Nanobody replacements against an ArsR-type helix-turn-helix protein

An aspartate on a helix near the target's N terminus stood out in this site, offering its charge and its backbone to the nanobody's CDR2. The target was an HTH arsR-type domain-containing protein. All structures were computed, and each change in binding reflected how a structure predictor rated that variant's interface, with nothing measured.

Target sequence: MVDLELDSRRAIYQQIADSPGVHFRALLDELDYAKGTIQYQLRWLADEGLVEVSNDGQYTRYYPAADFDDADQAVMNALRREYSRRVIAHLIADGPLSTTALSNRLGKSQSTVSWHLSNLAESNLVTKQRDGRRVVYEVSDADRVKYLYTVYQQSFTDRVVDRILGLWEGY

Starting nanobody: QVQLQESGGGLVQAGGSLRLSCAASGSVSNILRMGWYRQAPGKQREFVAISLSRYTVYAGSVKGRFTISRDNAKNTVYLQMNSLEPEDTAVYYCNVKLIRSDYWGQGTQVTVSA

Here is the predicted structure of the unmutated complex.
């Protein structure tokens, strides 16, 4: 028996597989099914162990259960947040960097950047080091993070990060 | 169980072309993605091209030269490799992802001579 016989169930799972870490509102916006249908099928998929649910404090996010361990989910959860993604991109491209250097690159206050860096450090995605009088940050596993971003690049639709990482097509 | 049949590898001169194919058979309902990876001697396996349901992704080193395509009626994925360079020499592996399982081909050797 095929587990995904229903068109709606298959479409929802496929959207999650194409866009790991997608949240519920995004599924509603991208799929042409009623809210109750999407809620029911997500519960069915989770109960069957086909989808894992991850909470990043603000959103409930969905992953294909077999493909993403806890570390990969932490990476993708961070990449789904716009300014966390941009902090990560700058650190991969030009790191290690201080809070001040990131603040200048993002055009955000140092307190805002510090908040994102603290969350990333708590999830073990960045490490903090002293460089003389300054504290600098770098991505803990830059190769893995860049791999995950590159494979799912079109699901982020972030031309700024694509440019920073050298992944955009020329115009 | 899913069986993968890879073909199309071989020896080619630099600047030449090859087309790899990988046909999936058996319990192949609901294939979620198909792709190609490669491993050169002494190096880690690296991603080459992946076909997701709505888009394709290429490694930067092959973009513009390689094209992935799928024939869903045959559950077959292809890799058209043009403008081959000696650095493309590797064993190429087909990867097929279903909902609960992940299958790898046995690999096919591609050798590009200078």
């Amino acid at each position: 028996m095929v587990d995904l016989e229903l068109d709606s169930r298959r479409a929802i799972y496929q959207q999650i597989a194409d866009s790991p870490g997608v949240h519920f509102r995004a599924l509603l916006d991208e799929l042409d099914y009623a809210k109750g249908t999407i809620q029911y099928q997500l519960r069915w998929l989770a109960d069957e162990g086909l989808v894992e649910v991850s909470n990043d404090g603000q959103y409930t996010r969905y992953y294909p259960a077999a493909d993403f361990d806890d570390a990969d989910q932490a990476v993708m959860n961070a990449l789904r947040r716009e300014y966390s993604r941009r902090v990560i991109a700058h650190l991969i491209a030009d790191g290690p960097l201080s809070t001040t250097a990131l603040s200048n690159r993002l055009g955000k206050s140092q307190s805002t950047v510090s908040w994102h860096l603290s969350n990333l450090a708590e999830s073990n995605l960045v490490t903090k080091q002293r460089d003389g009088r300054r504290v600098v940050y770098e991505v803990s596993d830059a190769d893995r993070v860049k791999y995950l971003y590159t494979v799912y690049q079109q699901s982020f639709t972030d031309r700024v990060v694509d440019r920073i990482l050298g992944l955009w097509e020329g115009y | 169980q899913v069986q993968l049949q890879e073909s199309g590898g071989g020896l080619v001169q630099a600047g030449g072309s090859l087309r790899l194919s990988c046909a999936a058979s058996g319990s192949v309902s609901n294939i979620l993605r198909m792709g190609w990876y490669r491993q050169a001697p002494g190096k880690q396996r690296e991603f080459v091209a992946i076909s997701l349901s709505r888009y394709t992704v290429y490694a930067g080193s092959v973009k513009g030269r390689f094209t992935i395509s799928r024939d869903n009626a045959k559950n077959t994925v292809y890799l058209q490799m043009n403008s081959l360079e000696p650095e493309d020499t590797a064993v190429y592996y087909c990867n097929v992802k279903l909902i609960r399982s992940d299958y790898w081909g046995q690999g096919t050797q591609v050798t590009v001579s200078a």

Numbering ran sequentially along each chain, following no antibody scheme. The aspartate was target D18. Elsewhere, the binder's framework lay against target Y147, T150 and V151, while CDR1 and CDR3 met target L4 and Y13. Each trial began from the best design so far, called the template.

Trial 1, L52P in CDR2, was predicted to destabilize the complex. The leucine had only grazed target D18 and V151, and the variant could not be placed reliably. Such light contacts did not explain the loss, though proline may have constrained the loop unfavorably.

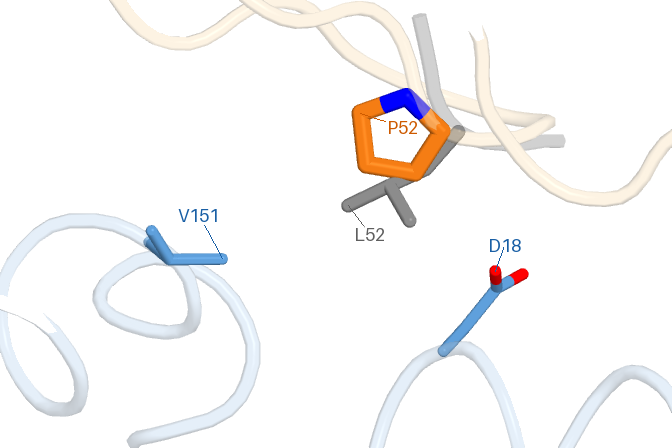
L52P beside target D18 and V151, with the old side chain gray, the new one orange and target residues blue. Here and below, any dashes link polar atoms that lie close in one sampled model; the discussion ignores those that don't recur across predictions.

In trial 2, the CDR2 replacement V57D underperformed in silico. Valine had rested against target T150 and V151, whereas aspartate gave no dependable pose. Burying a carboxylate against those methyl groups was probably costly.

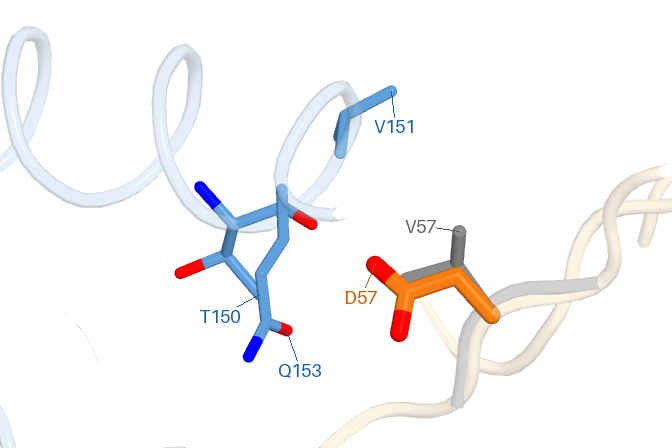
V57D laid onto the earlier pose, with target T150, V151 and Q153.

Trial 3 paired L52F with S53G in CDR2 and was predicted to destabilize the complex. Binder L52 had made little contact, while S53 had touched target Q14 and hydrogen-bonded to D18. The variant's placement was uncertain, and neither replacement could be blamed alone.

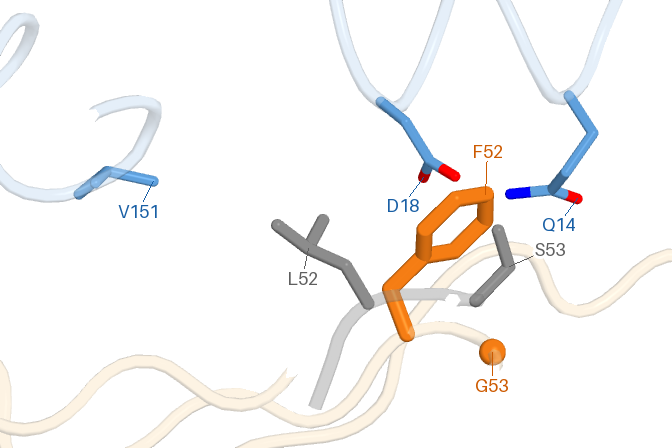
L52F and S53G laid onto the earlier pose, with target Q14, D18 and V151.

Y55E, in trial 4, underperformed the template in silico. This CDR2 tyrosine had hydrogen-bonded to the backbone of target D18 and leaned on Q154. No trustworthy pose emerged for glutamate, which lacked the ring and may have been repelled by the target aspartate.

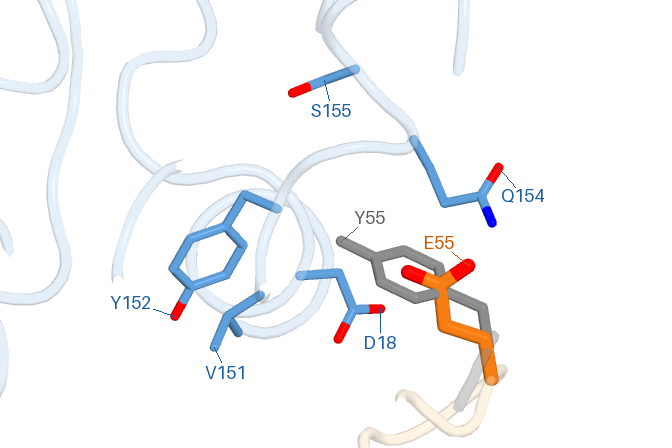
Y55E among target D18, V151, Y152 and Q154.

Trial 5 introduced I50D in CDR2, which was predicted to destabilize the complex. Isoleucine had made a hydrophobic contact with target V151, and the variant's position was unresolved. A short, charged side chain probably suited that nonpolar partner poorly.

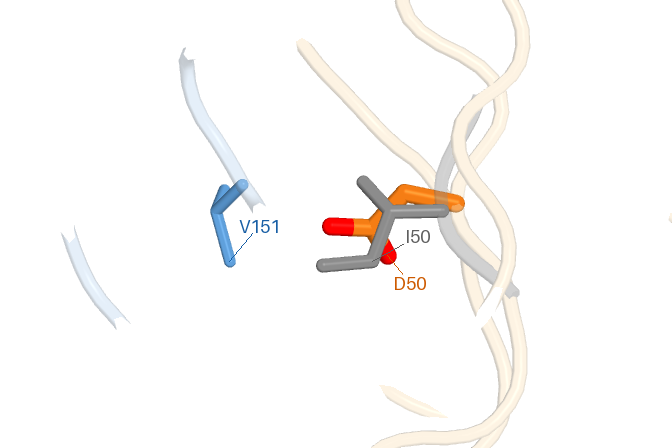
I50D laid onto the earlier pose, with target V151.

Trial 6 combined R33N in CDR1 with T56L in CDR2, and the pair underperformed in silico. Arginine had hydrogen-bonded to target Y152, and threonine had brushed target Q154. Asparagine may have been too short to keep the bond, but with paired replacements and no reliable pose, the cause stayed open. The starting design remained the template.

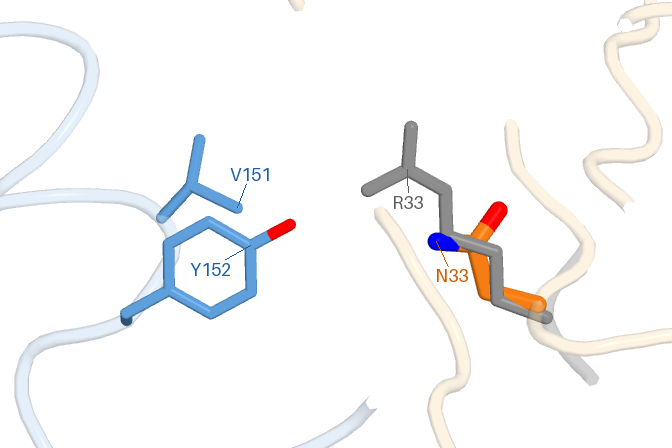
R33N laid onto the earlier pose, with target V151 and Y152.

In trial 7, R54H in CDR2 was predicted to stabilize the complex. Arginine had formed a hydrogen bond with target Q15 and a salt bridge with D18. Histidine instead hydrogen-bonded to D18 through both its backbone and its side chain. Binder Y55 also settled against that aspartate, while binder S53 lost a hydrogen bond to it. The compact ring perhaps let the loop fit the helix more closely. H54 was carried forward.

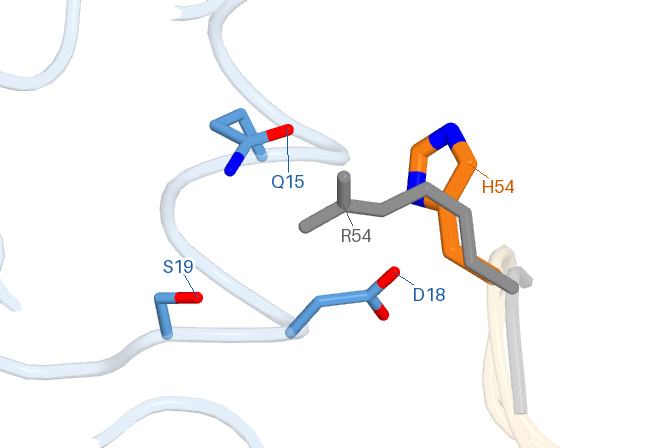
R54H with target Q15, D18 and S19.

The CDR1 replacement L32V outperformed the template in silico in trial 8. Leucine had lain against target Y13, whereas valine only skimmed Y13, Q14 and A17. Nearby, binder N30 gained a hydrogen bond to target R10, so the smaller side chain may have helped by letting the loop shift. V32 was kept.

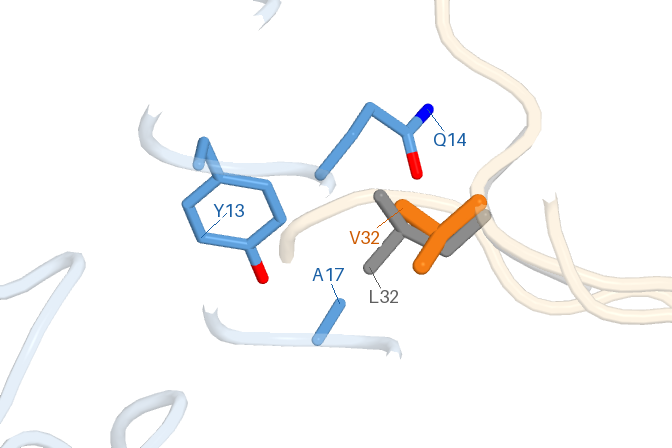
L32V with target Y13, Q14 and A17.

Trial 9 joined S27D in CDR1 to Y55F and was predicted to destabilize the complex greatly. Serine had scarcely reached target M1. Tyrosine had contacted target D18 and Q154 and bonded to the D18 backbone. The variant had no credible pose. Either the missing tyrosine hydroxyl or the added charge could have been responsible.

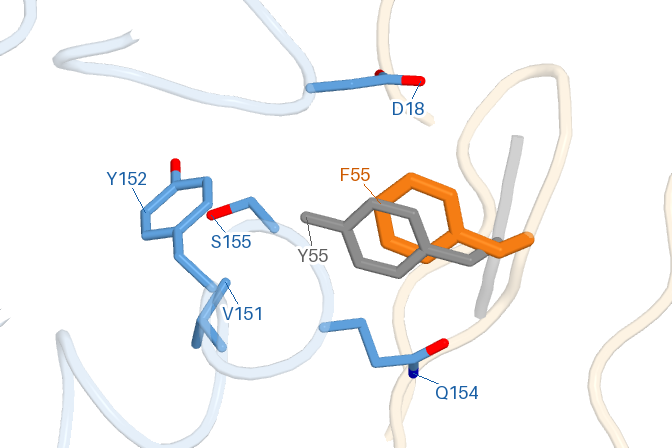
Y55F laid onto the earlier pose, with target D18, V151, Y152 and Q154.

With V57I, trial 10 underperformed by a wide margin in silico. Valine had sat against target V151, and the isoleucine variant could not be positioned with confidence. Since the side chain stayed hydrophobic and branched, the result suggested little room for an extra carbon.

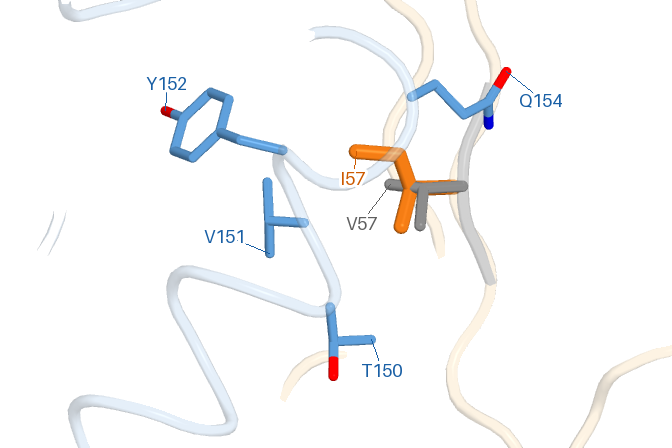
V57I laid onto the earlier pose, with target T150, V151, Y152 and Q154.

Trial 11, Y55D, was predicted to destabilize the complex severely. Aspartate gave up the tyrosine's contacts with target D18 and hardly reached Q154. Binder H54 lost its hydrogen bonds to D18 and binder L52 lost its packing there, although binder S53 regained a bond. Removing the ring and adding a like charge apparently unsettled the loop around the target aspartate.

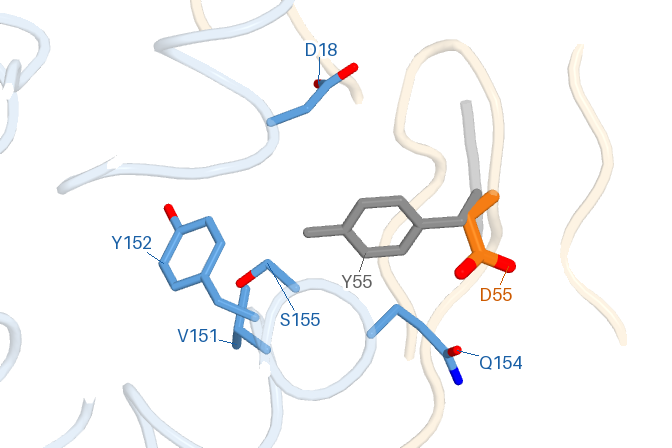
Y55D among target D18, V151, Y152 and Q154.

In trial 12, Y55M heavily underperformed in silico. Tyrosine had bridged target D18 and Q154, while methionine yielded no convincing arrangement. A flexible, uncharged chain seemed no substitute for the hydroxyl-bearing ring, so charge alone could not explain the losses at this position.

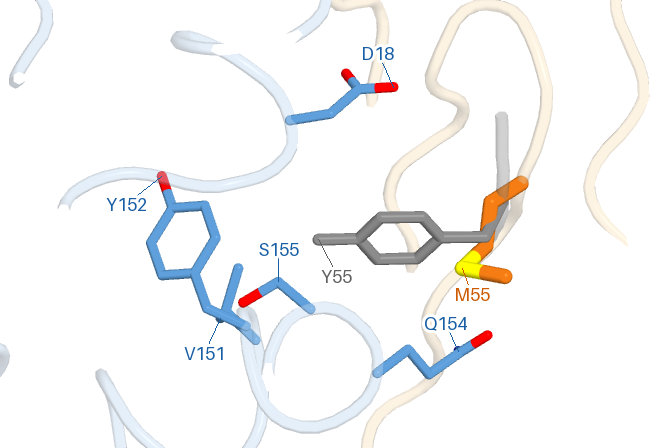
Y55M laid onto the earlier pose, with target D18, V151, Y152 and Q154.

Trial 13 made the replacement V57L, which was predicted to destabilize the complex sharply. The nanobody adopted a different pose, with leucine against target K146, Y147 and E169 instead of valine's partner, V151. Together with the aspartate and isoleucine results, this suggested that the original pose needed a small nonpolar residue here. The template still carried only R54H and L32V.

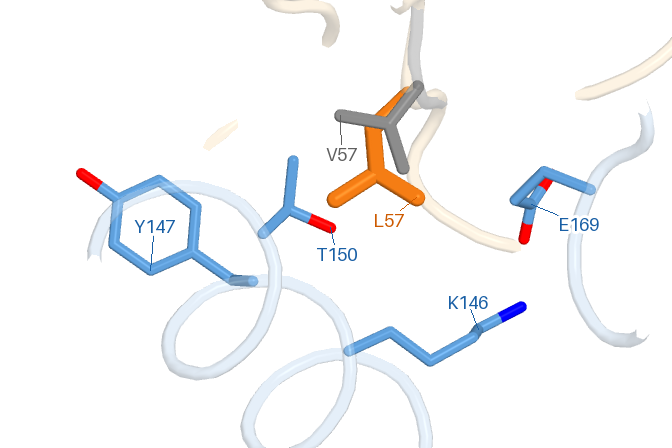
V57L with the old binder laid onto the new pose, near target K146, Y147, T150 and E169.

S53G alone, in trial 14, outperformed the template in silico and was retained. Serine and glycine both bonded to target D18 through their backbones, so the contacts did not explain the gain. Glycine may have eased the turn of the loop. The result cast suspicion on L52F in trial 3, although the template had changed since then.

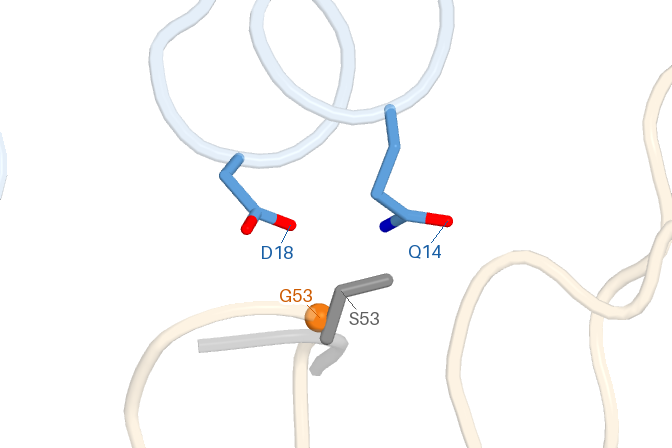
S53G with target Q14 and D18.

Trial 15 combined L52G in CDR2 with R100K in CDR3, and together they were predicted to stabilize the complex. Leucine had pressed on target D18, while glycine only brushed Q14 and D18. Lysine kept the arginine's contact with target L50 and added V2, but lacked its hydrogen bond to the target E48 backbone. Binder Y55 lost its bond to the target D18 backbone, and binder T56 lost its backbone bond to target Q154. These changes offered no clear explanation, and neither replacement could be credited separately. Both were kept.

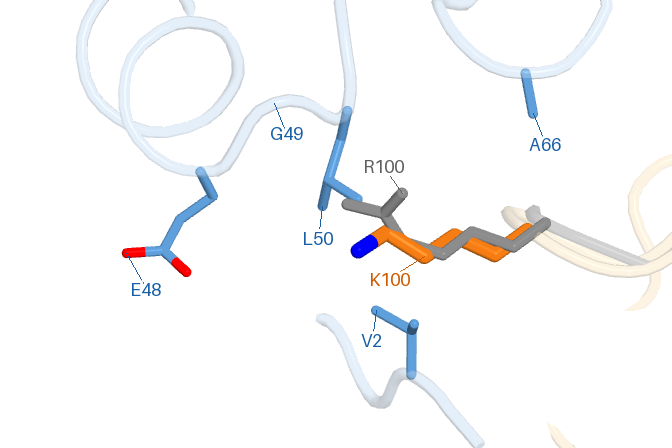
R100K with target V2, E48, G49, L50 and A66.

The best design carried L32V, L52G, S53G, R54H and R100K. It far outperformed the starting nanobody in silico, and its interface was predicted with confidence.

Final nanobody: QVQLQESGGGLVQAGGSLRLSCAASGSVSNIVRMGWYRQAPGKQREFVAISGGHYTVYAGSVKGRFTISRDNAKNTVYLQMNSLEPEDTAVYYCNVKLIKSDYWGQGTQVTVSA

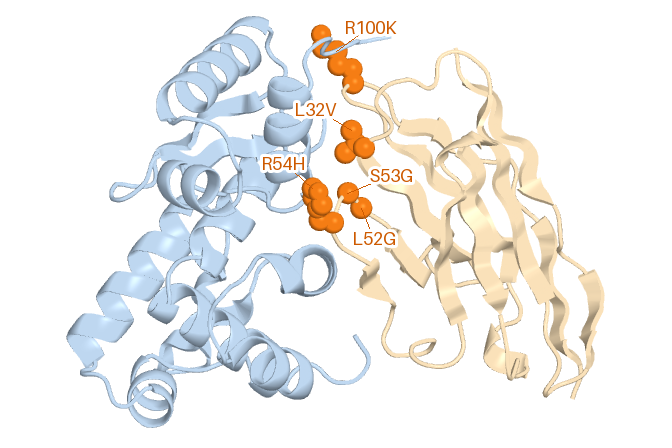
The whole final complex, with the target pale blue, the binder pale orange and side chains that differ from the start as orange spheres.

For this target, the predictions favored a CDR2 that held target D18 through the backbone of binder G53 and through both the backbone and side chain of H54. Glycine was accommodated at binder position 52 alongside K100, and valine was preferred to leucine at position 32, beside target Y13. Tyrosine was favored at binder position 55, lying against target D18 and Q154, even though its hydrogen bond was absent from the final model.

The target patch around T150 and V151 was best matched by nonpolar side chains, with binder I50 and the compact V57 beside F47. Other modelled contacts were never tested singly: binder R33 and Y37 hydrogen-bonded to target tyrosines, binder K97 paired with target D67, and binder I99 nestled among target V2, L4, Y13 and L50. The predictions argued against acidic residues at binder positions 50, 55 and 57, methionine at 55, proline at 52, and enlarging the valine at 57.